Biochemist: The target is UPF0235 protein DI551_01360: MGLKDDLTALVDDRGLLHVHVTPKASAERIKIERRADSTVQIRIYVTCAPEDGKANKAVIALLSKTLAVPKTSLTVLRGDTARDKTIMVQYPH

The starting nanobody, numbered sequentially like the target, is: DVQLQESGGGLVQAGGSLRLSCAASGSVSSFDRMGWWRQAPGKEREFVARIFSSGSIDLADSVKGRFTISIDSAENTLALQMNRLKPEDTAVYYCFAFGKGLYWGQGTQVTVSS

Backbone model:
């Protein structure tokens, strides 16, 4: 399956997607990683500086492109720290 | 890890019904969600249906009122009941499950003739 399909499958029943963000990466990308405990983590890499406002905008832009949904369908609801974020995904999927 | 095996695909005339099943090597009760995707010839894969451990169900607009998704804990399977089938439902249907990992089946062919 492709990345779009995998990400869509990972949105929970409250419309939430849980991601781990790495700023100042060499390139923007999204990776779905299996961790040592067999759980799955969505890792998002952005090139901008680590300030929360810049990272949030870059994350929204990258997710919008990957999921093929408008940016307005995506809202950062905040995580416990700067790295771990919860994104609300509003339809159409 | 977890293996998913679809069954129940086949050839059916328009207006007919099919029931797909997905057997899991692990307990279906251990997954946060399970569901079905499909891919028609020459088209991108698309979401069909999913059921969450909470009991919540999402269905694609194109199948609402015609398809029903369910989990049979006794048989340890996920099912998709497909009624009033149309030629545009012709596709390979893939089972998926998410829990500790994200798992996909190999798919089963459904062909709806006019």
């Amino acid at each position: 399956m492709g990345l779009k399909d995998d990400l869509t499958a990972l949105v929970d029943d409250r419309g939430l997607l849980h991601v781990h963000v790495t700023p100042k990466a060499s390139a923007e990308r999204i990776k779905i990683e299996r961790r040592a405990d067999s759980t799955v983590q969505i890792r998002i890499y952005v090139t901008c500086a680590p300030e929360d406002g810049k990272a949030n905008k870059a994350v929204i832009a990258l997710l919008s492109k990957t999921l093929a949904v408008p940016k307005t369908s995506l809202t950062v609801l905040r995580g416990d720290t700067a790295r771990d974020k919860t994104i609300m995904v509003q339809y159409p999927h | 890890d977890v293996q998913l095996q679809e069954s129940g695909g086949g050839l059916v005339q328009a207006g007919g019904s099919l029931r797909l099943s997905c057997a899991a090597s692990g307990s279906v009760s251990s997954f946060d969600r399970m569901g079905w995707w499909r891919q028609a010839p020459g088209k991108e894969r698309e979401f069909v249906a999913r059921i969450f451990s909470s009991g919540s169900i999402d269905l694609a607009d194109s199948v609402k009122g015609r398809f029903t998704i369910s989990i049979d804990s006794a048989e340890n399977t996920l099912a998709l009941q497909m009624n009033r089938l149309k030629p545009e439902d012709t596709a390979v249907y893939y089972c998926f499950a998410f829990g500790k990992g994200l798992y996909w089946g190999q798919g089963t062919q459904v062909t709806v003739s006019s």

Structural biologist: All structures and binding effects here are computational predictions, with no experimental measurements behind them.

Biochemist: The first step is K100W in CDR3. The binder's Lys100 rests against target Ser38 and forms backbone hydrogen bonds with Thr39 and Val40. Does the change make binding less effective?

Structural biologist: Yes, predicted binding is less effective, so lysine stays. No reliable pose emerges, though a bulky indole may fit poorly beside this backbone pairing.

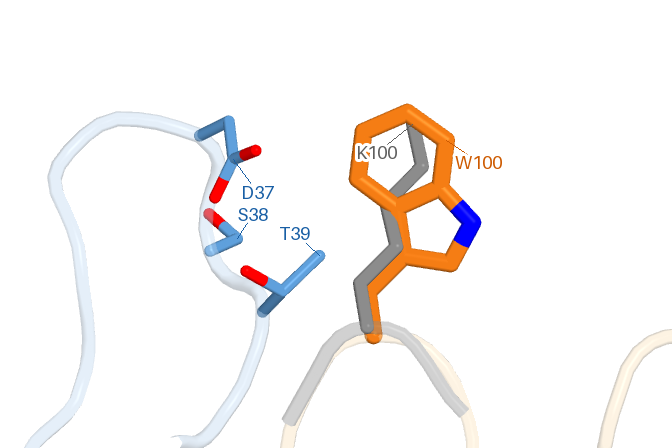
K100W beside target Asp37, Ser38 and Thr39, with the old side chain gray, the new one orange and target residues blue. Here and below, any dashes link polar atoms that lie close in one sampled model; a bond that most other predictions lack is treated as absent in the text.

Biochemist: In CDR2, Phe52 lies against target Asp12 and Asp13. How would F52K change engagement?

Structural biologist: It greatly weakens predicted engagement, leaving the binder's placement uncertain. A positive charge near these aspartates apparently cannot replace the ring's packing.

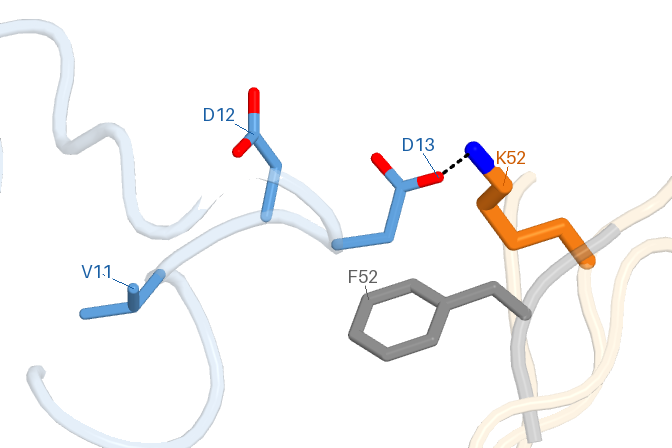
F52K with target Val11, Asp12 and Asp13.

Biochemist: Does F52H, putting a different ring against those aspartates, disrupt association?

Structural biologist: Yes, modelled association is severely disrupted. There is no dependable pose to inspect, but histidine may be too small or polar to substitute.

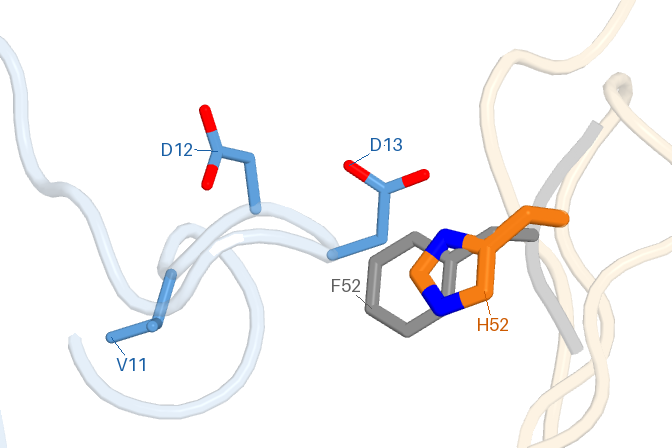
F52H near target Val11, Asp12 and Asp13.

Biochemist: Phe98 in CDR3 contacts target Leu10 and Val40. Does F98L make the binder less effective?

Structural biologist: No, it is predicted to bind more effectively and becomes the reference, the design to beat. Leucine keeps the same hydrophobic partners and perhaps fits them more easily. The gain comes despite lost backbone hydrogen bonds from binder Lys100 to target Thr39 and Val40, and from binder Gly101 to target Ser38.

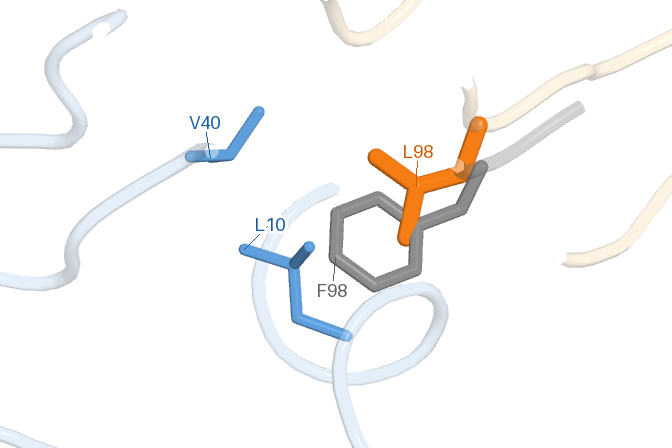
F98L with target Leu10 and Val40.

Biochemist: The binder's Gly101 now only grazes target Arg34 and Val40. What would G101A do to engagement?

Structural biologist: It leaves computed engagement about the same, so glycine stays. Alanine brushes the same residues, suggesting that its methyl group finds little to grip.

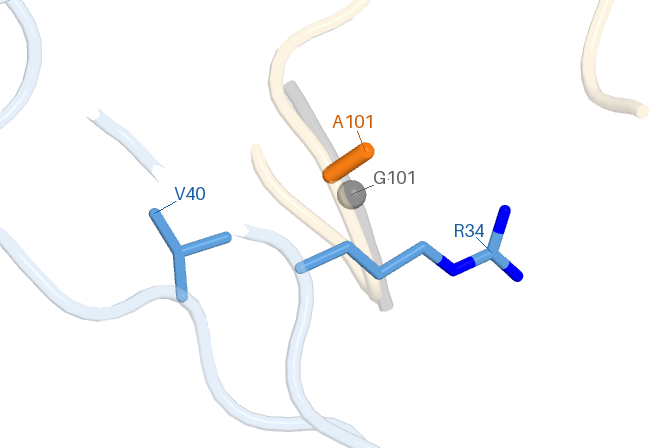
G101A beside target Arg34 and Val40.

Biochemist: Nearby in CDR3, Gly99 has marginal contact with target Ser38. Does G99N disrupt association?

Structural biologist: No, predicted association improves, and the reference now carries F98L and G99N. Asn99 makes no lasting target contact itself. However, binder Lys100 now packs against target Thr39, and backbone hydrogen bonds return from Lys100 to target Val40 and from Gly101 to target Ser38. Replacing a flexible glycine may settle the loop into a shape suited to pairing.

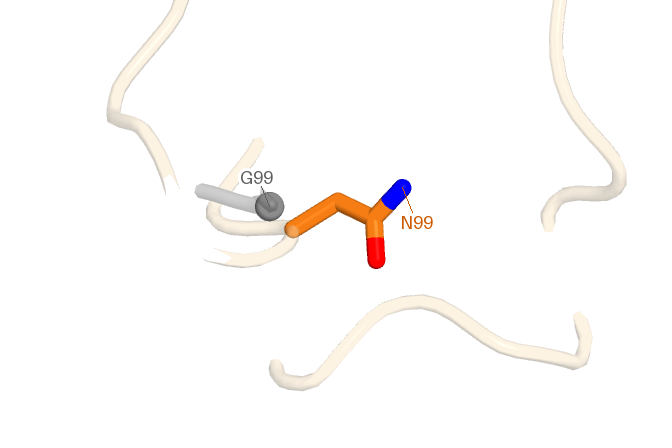
G99N, with no target residue close enough to be drawn.

Biochemist: F52W enlarges the binder's ring against target Asp12 and Asp13. Is binding less effective?

Structural biologist: Yes, far less in the prediction. Tryptophan still touches both aspartates, and binder Leu102 and Tyr103 gain packing against target Leu10 and Arg34, respectively. But binder Arg50 loses its hydrogen bonds to the backbone of target Thr8 and Val11, as does binder Ser54 to target Asp13. The larger ring may push these neighbors out of position.

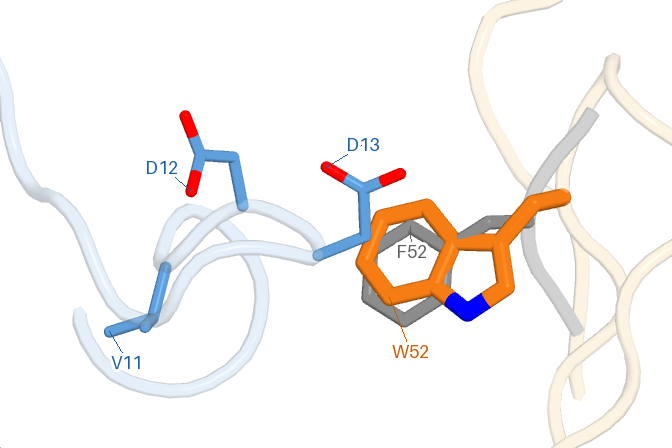
F52W with target Val11, Asp12 and Asp13.

Biochemist: Leu102 in CDR3 sits against Asp6 and Ala9 on the target helix. How would L102D affect engagement?

Structural biologist: It sharply weakens modelled engagement, and no convincing complex forms. Aspartate probably sacrifices nonpolar packing while bringing a like charge toward target Asp6.

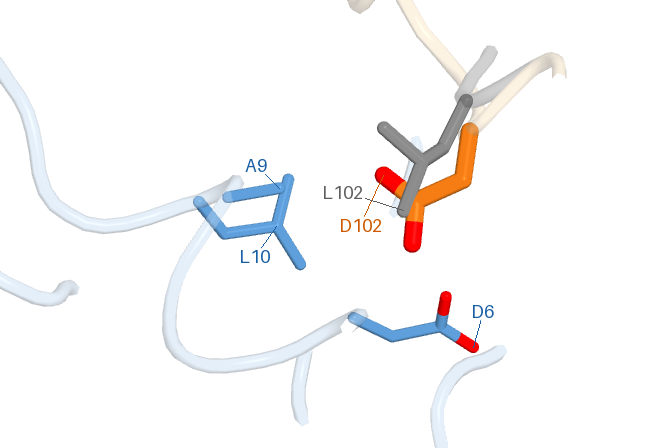
L102D laid onto the earlier design's pose, with target Asp6, Ala9 and Leu10.

Biochemist: L102N puts a neutral amide at that same helix contact. Does it disrupt association?

Structural biologist: Yes, predicted association suffers badly, again without a trustworthy pose. Charge alone therefore cannot explain both results, and losing leucine's hydrophobic surface is the likelier common cause.

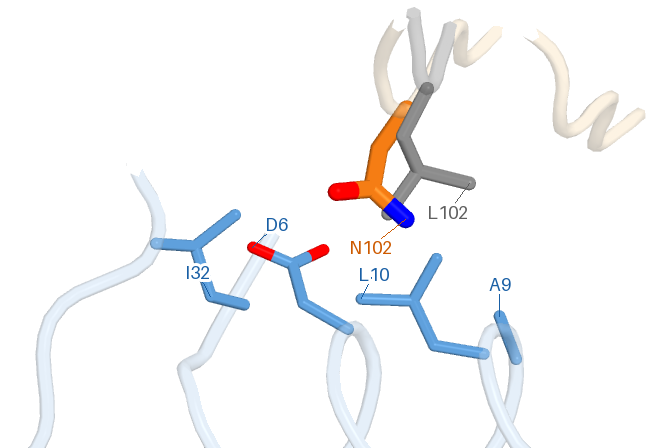
L102N laid onto the earlier design's pose, with target Asp6, Ala9, Leu10 and Ile32.

Biochemist: Arg33 in CDR1 hydrogen-bonds to the backbone of target Ala9, Leu10 and Val11, and leans on Asp12. Does R33S make binding less effective?

Structural biologist: Yes, it is expected to be far less effective, with the binding geometry unresolved. Arginine can donate hydrogen bonds to the carbonyls exposed where a helix ends, and serine is probably too short to reach them.

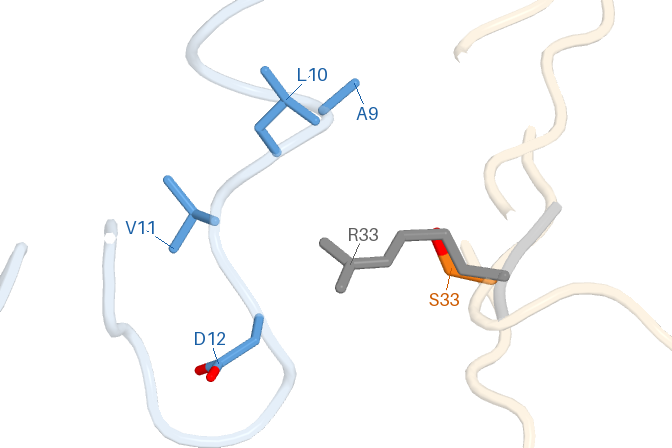
R33S near target Ala9, Leu10, Val11 and Asp12.

Biochemist: The reference's Leu98 nestles against target Leu10. How would L98I change engagement?

Structural biologist: Predicted engagement becomes much weaker, and the binder cannot be placed reliably. Isoleucine is the same size but branches closer to the backbone, so shape seems to matter beyond hydrophobicity.

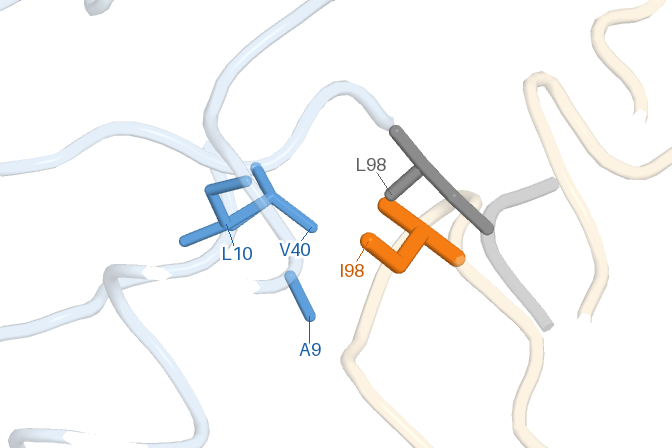
L98I with target Ala9, Leu10 and Val40.

Biochemist: Back at binder Arg33, which holds the target backbone from Ala9 to Val11, does R33Q disrupt association?

Structural biologist: Yes, computed association is heavily disrupted, with no clear bound arrangement. Glutamine can donate hydrogen bonds, but presumably lacks the reach and charge this site favors.

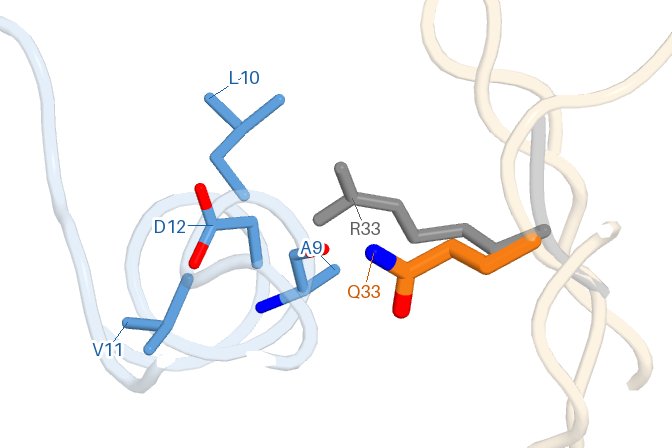
R33Q laid onto the earlier design's pose, with target Ala9 through Asp12.

Biochemist: F52N swaps the binder's ring against target Asp12 and Asp13 for a small amide. Is the binder less effective?

Structural biologist: Yes, predicted binding is far poorer and the pose is doubtful. Together with lysine, histidine and tryptophan, this suggests that the site prefers a nonpolar ring of phenylalanine's size.

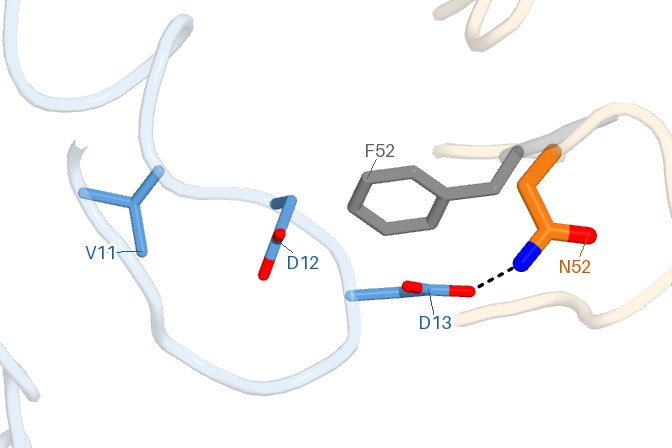
F52N beside target Val11, Asp12 and Asp13.

Biochemist: Ser56 in CDR2 scarcely reaches target Asp13. What does S56E do to engagement?

Structural biologist: It greatly weakens modelled engagement. No credible pose shows why, but a longer, negative side chain could be repelled by the target's acidic loop.

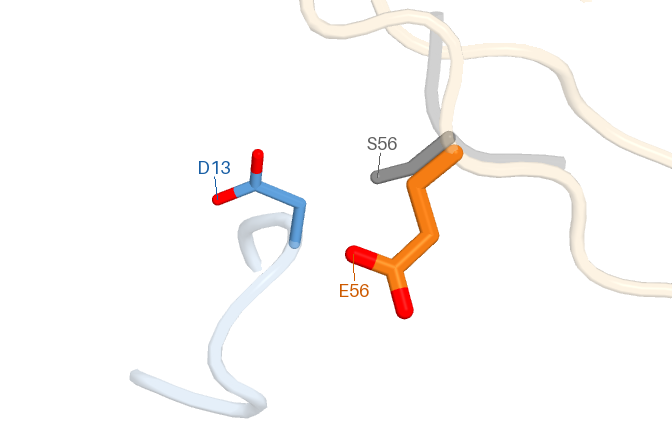
S56E with target Asp13.

Biochemist: Tyr103 in CDR3 hydrogen-bonds to target Arg34. Does Y103G disrupt association?

Structural biologist: Yes, predicted association drops steeply. Glycine has no persistent target contact, binder Gly101 loses its backbone bond to target Ser38, and binder Leu102 leaves target Ala9. Tyrosine may brace the loop as well as supply its own bond.

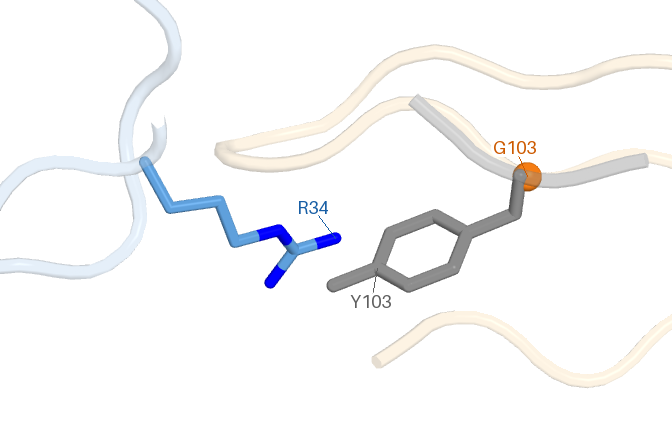
Y103G near target Arg34.

Biochemist: R33Y puts an aromatic ring where the binder's arginine meets target Ala9 through Asp12. Does that make binding less effective?

Structural biologist: Yes, expected binding is much poorer, with no well-defined pose. Like serine and glutamine, tyrosine probably cannot reproduce arginine's charged, branched set of hydrogen-bond donors.

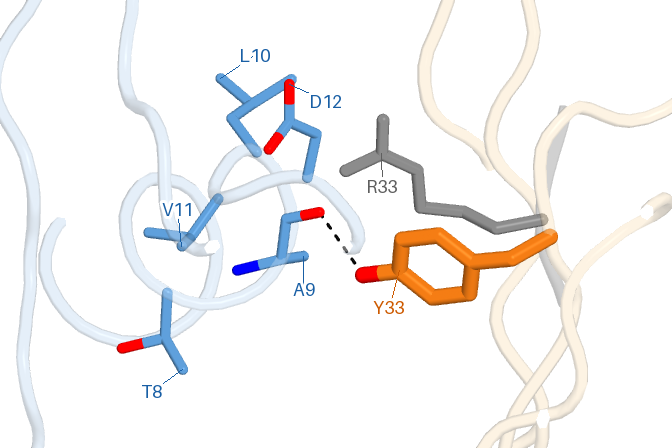
R33Y with target Thr8 through Asp12.

Biochemist: Which design comes out best overall?

Structural biologist: The one carrying F98L and G99N. Its predicted binding is far better than the starting design's, although confidence in the modelled interface is only moderate.

Its sequence is: DVQLQESGGGLVQAGGSLRLSCAASGSVSSFDRMGWWRQAPGKEREFVARIFSSGSIDLADSVKGRFTISIDSAENTLALQMNRLKPEDTAVYYCFALNKGLYWGQGTQVTVSS

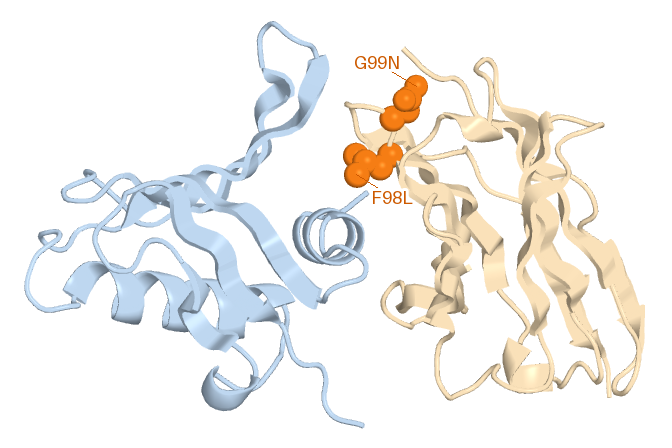
The whole final complex, with the target pale blue, the binder pale orange and side chains that differ from the start as orange spheres.

Biochemist: What does this target want from a binder?

Structural biologist: Where the target's helix runs into its acidic loop, the predictions favor binder Arg33 bonding to the backbone and Phe52 lying against target Asp12 and Asp13. Binder Arg50 and Ser54 add hydrogen bonds there, while Trp37, Phe96 and Trp104 line the helix, though no step tests those residues individually.

In CDR3, the predictions favor Leu98 against target Leu10, hydrophobic Leu102 against target Asp6 and Ala9, and Tyr103 bonding to target Arg34. They also favor Asn99, which may help binder Lys100 and Gly101 pair with the target's strand.

They argue against replacing Arg33, making positions 52 or 102 polar, putting tryptophan at 52 or 100, using isoleucine at 98, adding an acid at 56, or removing the side chain at 103. Even beside the target's acidic residues, they favor keeping well-fitted nonpolar packing alongside the hydrogen bonds to its backbone.